# Fitting a helical minibinder to a DUF523 protein

A tyrosine sits on a loop of the target, a DUF523 domain-containing protein from Campylobacterota, at a site that also offers prolines and several lysines. The binder is a 79-residue miniprotein that meets it mainly through helix 3.

Target sequence: MKKAMISECMLGVACRYDGKSKPLDEKILEKLKEKYELIPFCPESFSLPTPRPPARFIGDRIIDINGIDKTAEFLAGAREALRICKENNIKIFIGKEKSPSCGVKKTSAYVNGCECKCDAPGFTSKLLKEEGIELISEWDLSS

Starting binder: DRLMDLINKNRNMLIEIKKARKISKSKSNKRKFMNLAIRTMKLIEKLKIERMKNIDEARFYELWGEFDDILDEYSDVQQ

Predicted complex (target, then binder):
């Protein structure tokens, strides 16, 4: 069975910045488990506490709502995701959309001083794609 | 005052939602924007109540998350 890394919060793990999860629909999750051995990982909670200040892209940097640069922490999480993928022969990452770390089609940013959901991959997703890992959006999962 | 800042973010969001509703050509999208406006108004009132309390960091991030969910839905309807 193929292995796929998946954003932990989509399995119901309360690892999001606000201490919540975003579980996938039960039917979708069951079909996913039939197709893949799922390897859960949260790049943000790897290097940052839960809960934590929400963070977004400003340009190439990740800045939290307190104005603190969290790029190094996001990079550490992204690098750990990549390390796990390489060590375990994982070629697929299933990402939580609009996440600044795990978004596939959309991420969260500041544009002109305003919060936005922007058409770009999150920090981890971008690194994994550059290293040849296939990204699958939560929006493209079917039951 | 970070709760007042969050209230003001939601007031700005409400303005944007009302503008989007007004110019939308889709009856379905107008309904979605109206529902989102009501949800935003409810959050503003909730935030005013929470501001009168001594809330901790975890509670503040939960409330920020409610704003973030509204922003997510606004982005989805806008497409």
């Amino acid at each position: 069975m193929k292995k796929a890394m998946i954003s932990e919060c989509m399995l119901g793990v309360a690892c999001r910045y606000d201490g919540k999860s975003k579980p996938l629909d039960e039917k979708i999750l069951e079909k996913l488990k039939e197709k893949y051995e799922l390897i859960p990982f949260c790049p943000e909670s790897f290097s940052l506490p839960t809960p934590r200040p929400p963070a977004r892209f400003i340009g190439d940097r990740i800045i939290d709502i307190n104005g603190i640069d969290k790029t190094a922490e996001f990079l550490a999480g992204a690098r750990e995701a990549l390390r796990i993928c390489k060590e375990n022969n994982i070629k697929i990452f299933i990402g939580k959309e609009k996440s600044p770390s795990c978004g596939v089609k959309k991420t969260s940013a500041y544009v002109n001083g305003c919060e936005c959901k922007c058409d770009a991959p999150g920090f981890t997703s971008k690194l994994l794609k550059e290293e040849g890992i296939e990204l699958i959006s939560e929006w493209d999962l079917s039951s | 005052d970070r709760l007042m800042d969050l209230i003001n973010k939601n007031r700005n969001m409400l303005i944007e939602i009302k503008k989007a509703r007004k110019i939308s050509k889709s009856k379905s999208n107008k309904r979605k924007f109206m529902n989102l406006a009501i949800r935003t108004m409810k959050l503003i009132e909730k935030l005013k109540i929470e501001r009168m309390k001594n809330i901790d960091e975890a509670r503040f991030y939960e409330l920020w998350g409610e704003f973030d969910d509204i922003l997510d839905e606004y982005s989805d309807v806008q497409q």

Nothing here is measured: every structure and outcome is a computed prediction. Each design edits the template, meaning the best binder so far.

## The aromatic face of helix 3

Checked in silico, W64Y looks like a step down in binding. The binder's Trp64 lies against the target's Tyr17, Pro54, Arg56, Ile65 and Glu115. With tyrosine, the binder cannot be placed reliably, perhaps because a single ring covers less of this broad patch.

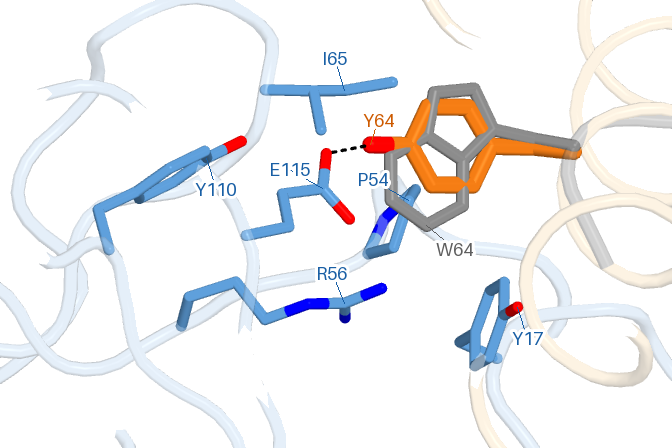
W64Y near target Tyr17, Pro54, Arg56, Ile65 and Glu115, with the old side chain gray, the new one orange and target residues blue. Here and below, any dashes link polar atoms that lie close in one sampled model; the text counts only contacts that most of the models share.

A binder with W64Y and L71F is also predicted to be weaker than the template. Its Leu71 normally rests on the target's Glu115 and Lys117. The pose is again uncertain, so phenylalanine evidently does not rescue the tryptophan edit.

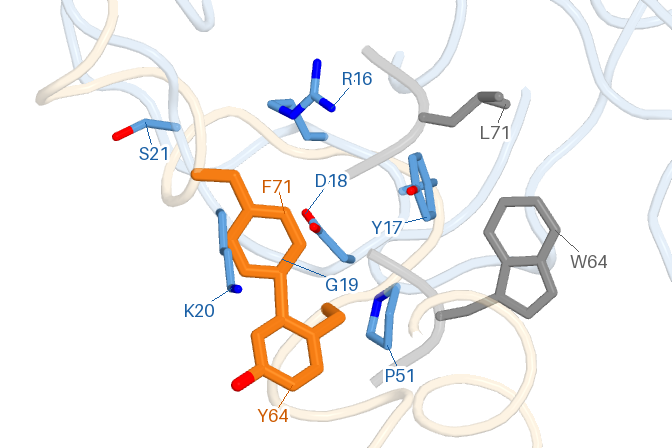
W64Y and L71F laid onto the template's pose, with target Arg16 through Ser21 and Pro51.

For F60Y with D68Y, the prediction is greatly weakened binding. The binder's Phe60 touches target Ile65, while its Asp68 hydrogen-bonds to Tyr17 and forms salt bridges with Arg56 and Lys117. No trustworthy complex emerges. Losing the negative charge is a plausible cause, though either edit could contribute.

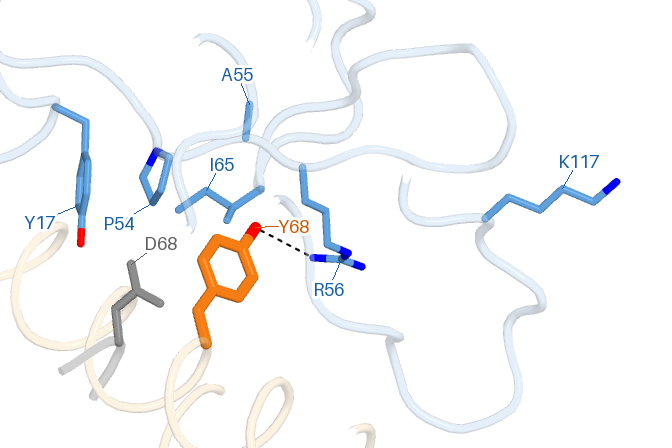
D68Y among target Tyr17, Arg56 and Lys117.

When you put Y61Q into the binder, predicted affinity falls sharply. Tyr61 lies along the target's loop from Pro51 to Pro54, and with glutamine the docking becomes uncertain. Aromatic rings stack well on prolines, which a flexible amide probably cannot imitate.

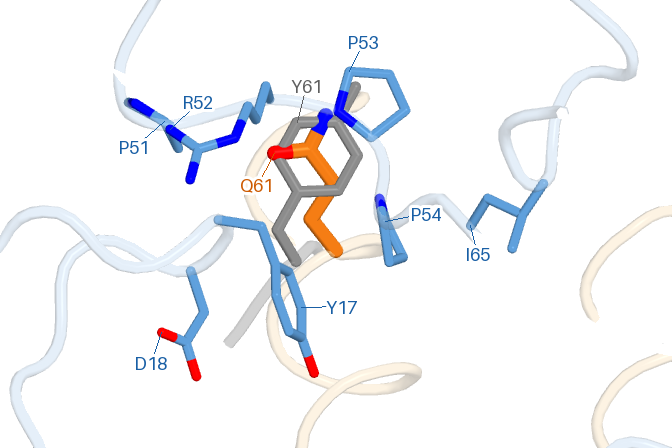
Y61Q beside target Pro51, Arg52, Pro53 and Pro54.

## Helix 1 and the charged contacts

Versus the template, K9M is predicted to bind better, and it is carried forward. The binder's Lys9 forms a salt bridge with target Glu115, whereas methionine only grazes that residue. The bridge from binder Asp68 to target Arg56 also disappears. These losses do not explain the gain, but they suggest that neither bridge is essential.

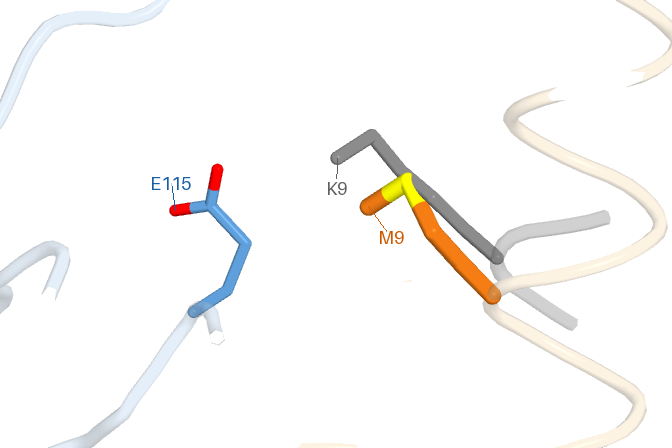
K9M beside target Glu115.

Tested computationally, D72A looks like a major downgrade. The binder's Asp72 contacts target Lys98, with a backbone hydrogen bond, and pairs with Lys117. Alanine leaves no dependable pose, suggesting that these lysines need a carboxylate nearby.

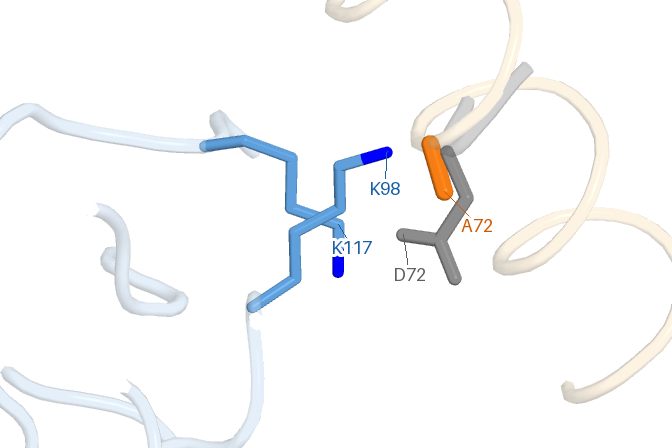
D72A near target Lys98 and Lys117.

The design with D69S and L71I is a far weaker predicted binder than the template. Serine cannot keep Asp69's salt bridge to target Lys22, and isoleucine, branched near the backbone, may fit Glu115 and Lys117 less well than leucine. The binding mode is unresolved, and the effects cannot be separated.

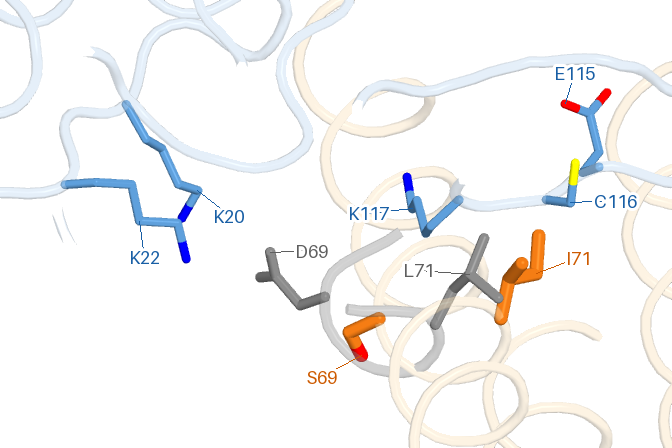
L71I and D69S with target Lys22, Glu115 and Lys117.

## The proline loop and the binder's tail

For Y61K with L71F, the computed verdict is much weaker binding, and the binder finds no convincing position. Lysine removes the ring from the target's prolines and brings positive charge near its Arg52. That fits the Y61Q result, although phenylalanine may add to the loss.

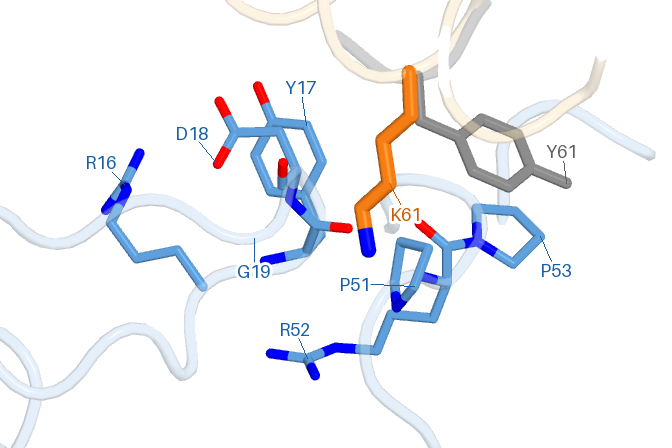
Y61K laid onto the template's pose, near target Tyr17, Pro51, Arg52 and Pro53.

Put G65I and Q79Y into the binder, and modelled affinity falls. Both turn glancing contacts into fuller ones: the new isoleucine with target Tyr17 and Asp18, the tyrosine with Lys106 and Trp139. Binder Tyr61 also gains target Ile65, and Ser75 hydrogen-bonds to Lys98. However, Tyr61 loses target Arg52, Trp64 loses Tyr17, and Asp69 loses its bridge to Lys22. The added bulk may shift the helix off its established contacts.

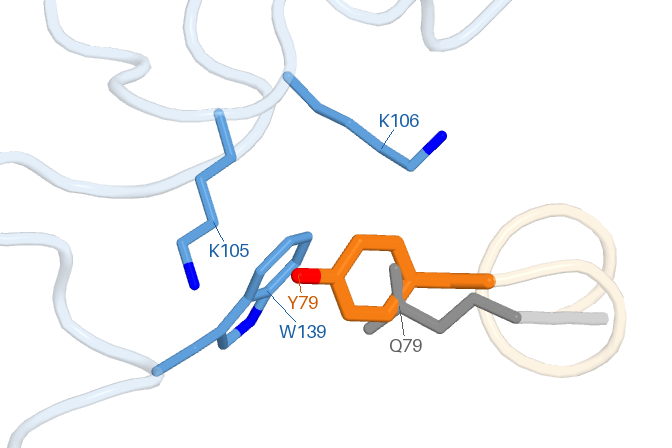
Q79Y near target Lys105, Lys106 and Trp139.

Compared with the template, A58R with Y61N is expected to bind far worse. The binder's Ala58 only brushes target Pro51, and the edited design cannot be docked with confidence. Asparagine again removes the ring from the proline loop, so arginine's own effect is unknown.

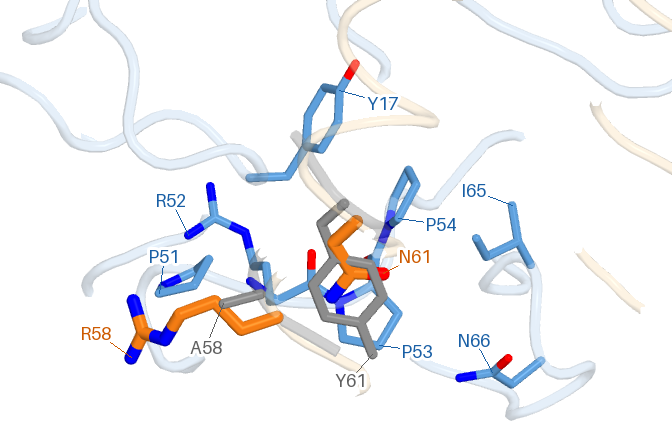
Y61N and A58R by the target's Pro51 to Pro54 loop.

## Around the lysine cluster

In silico, E16D with S75D looks like an upgrade, and both edits join K9M in the template. Binder position 16 has no lasting target contact before or after. Ser75 touches only target Lys117, while aspartate keeps that contact and adds salt bridges to Lys98 and Lys106. Matching this positive cluster is the likely benefit, though S75D is not tested alone.

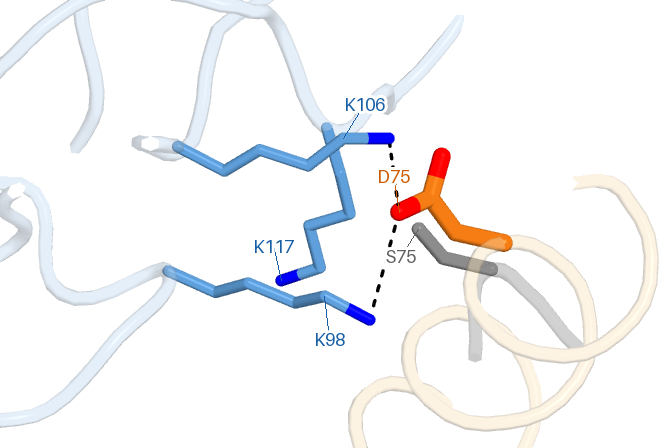
S75D among target Lys98, Lys106 and Lys117.

A binder carrying E62Q and D76Q is predicted to be much weaker than the template, and its placement is doubtful. Its Glu62 only skims target Asp18, but Asp76 forms a salt bridge with Lys98. Neutralizing the aspartate therefore seems the likelier cause.

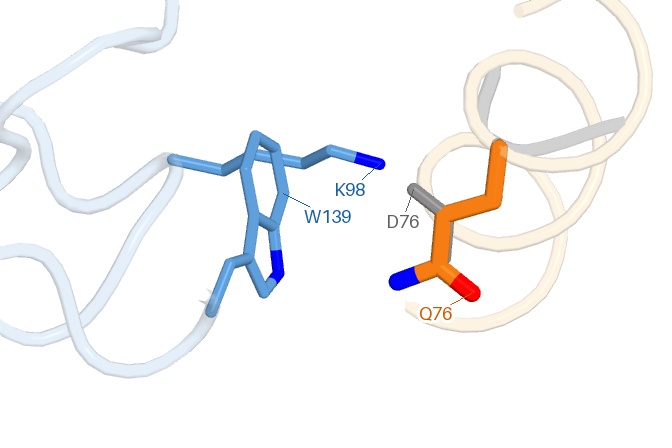
D76Q laid onto the template's pose, with target Lys98 and Trp139.

The prediction for D68L with D76L is a steep loss of binding. Leucines can supply neither Asp68's bonds to target Tyr17 and Lys117 nor Asp76's bridge to Lys98. No reliable pose remains, as might be expected when nonpolar groups face charged partners.

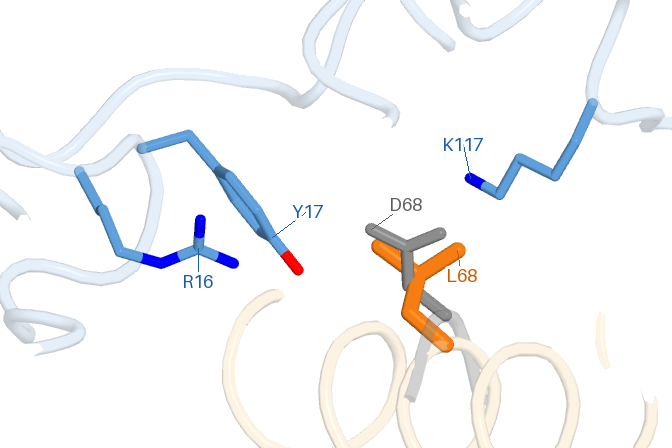
D68L near target Arg16, Tyr17 and Lys117.

When Y74L and V77L go into the binder, predicted affinity rises greatly, and the template takes both. Neither position contacts the target consistently, before or after, so contacts offer no explanation. Leucine favors helices and might steady the stretch bearing the binder's Asp75 and Asp76.

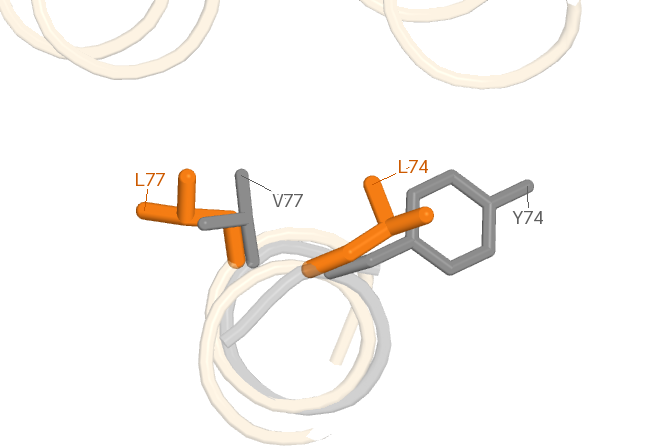
Y74L and V77L, with no target residue close enough to draw.

## The nonpolar contacts of helix 3

Against the template, A58L with F67L is predicted to bind worse. Leu58 reaches target Asp18 and Pro51, and binder Tyr61 also picks up Asp18. But Leu67 loses the contact that phenylalanine makes with target Glu115, Asp68 loses its hydrogen bond to Tyr17, and Asp75 no longer lies against Lys98. The new packing apparently fails to repay those losses.

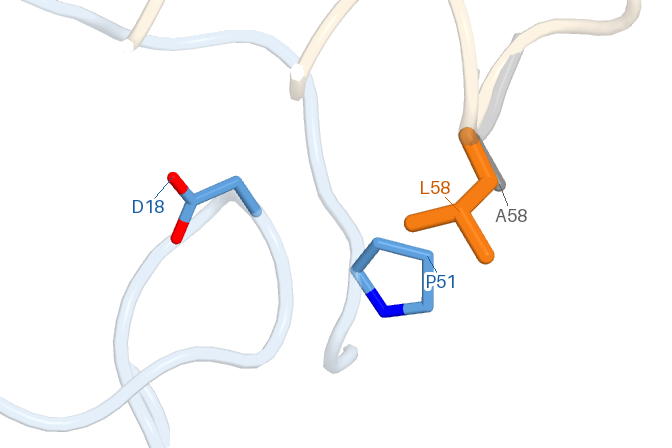
A58L beside target Asp18 and Pro51.

Modelled together, Y61R and F67W look like a large step down in binding. Arginine keeps target Pro51 and Arg52 but misses Pro53 and Pro54. Trp67 still touches target Glu115, which binder Leu71 now leaves, while Gln79 gains Trp139. Poorer coverage of the prolines fits the other Tyr61 results, though tryptophan may share the blame.

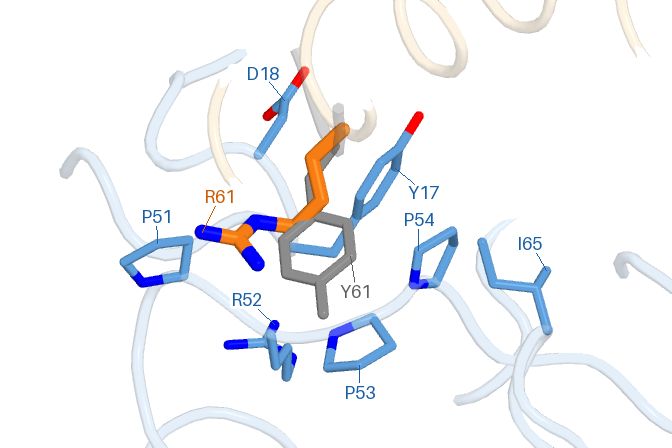
Y61R along target Pro51, Arg52, Pro53 and Pro54.

With F60L and D76I, the binder is computed to be far weaker than the template. Leu60 still touches target Ile65, but Ile76 gives up the Lys98 salt bridge. Helix 1 gains contacts, through Arg2 with target Ile65 and Asn66 and through Met9 with Glu115. Meanwhile, binder Trp64 and Leu71 lose Glu115, and Asp68 loses its bridge to Lys117, suggesting that helix 3 sits less well.

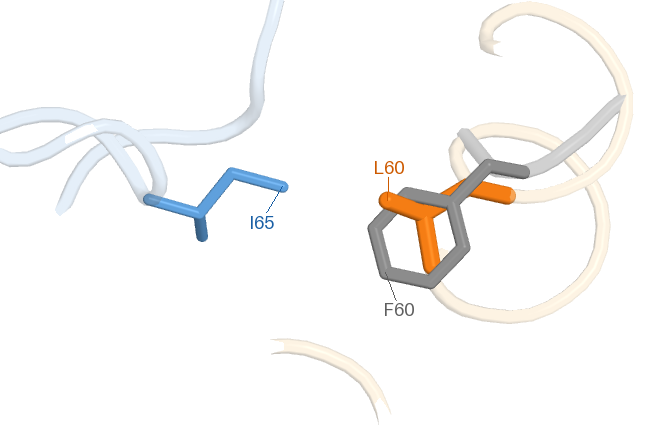
F60L beside target Ile65.

## What this target wants

The best design carries K9M, E16D, Y74L, S75D and V77L. It is predicted to bind far better than the starting binder, with a confidently modelled interface.

Final binder: DRLMDLINMNRNMLIDIKKARKISKSKSNKRKFMNLAIRTMKLIEKLKIERMKNIDEARFYELWGEFDDILDELDDLQQ

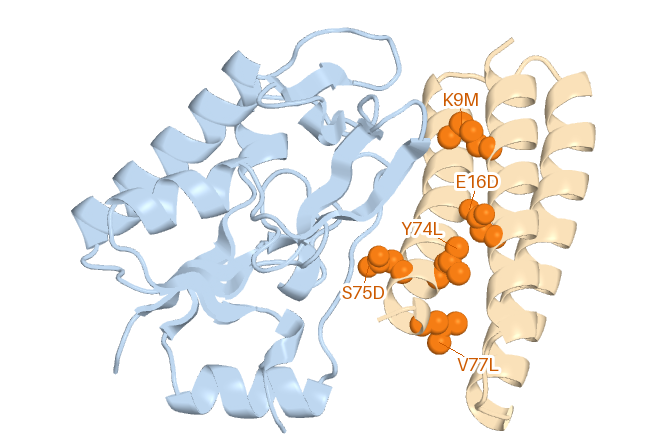
The final complex, with the target pale blue, the binder pale orange and side chains that differ from the start as orange spheres.

The predictions favor a helix with an aromatic patch followed by an acidic stretch. The binder's Tyr61 covers the target's proline loop, and its Trp64 spans Tyr17, Pro54, Ile65 and Glu115. Single edits support keeping both. Binder Phe60, Phe67 and Leu71 complete the packing, though they are only ever changed alongside other residues.

In the acidic stretch, binder Asp68 pairs with target Tyr17 and Lys117, and Asp69 with Lys22. Asp72, Asp75 and Asp76 converge on Lys98, with Asp75 also reaching Lys106. Of these aspartates, only Asp72 is tested alone. At the margins, the predictions prefer methionine at binder position 9 and the leucine pair at 74 and 77, for reasons the contacts do not reveal.

They disfavor removing those aspartates, replacing Tyr61 with a polar or charged chain, and shrinking Trp64. Extra bulk at binder positions 58, 65 and 79 appears only in designs predicted to be weaker, so judge any new contact against those that disappear with it.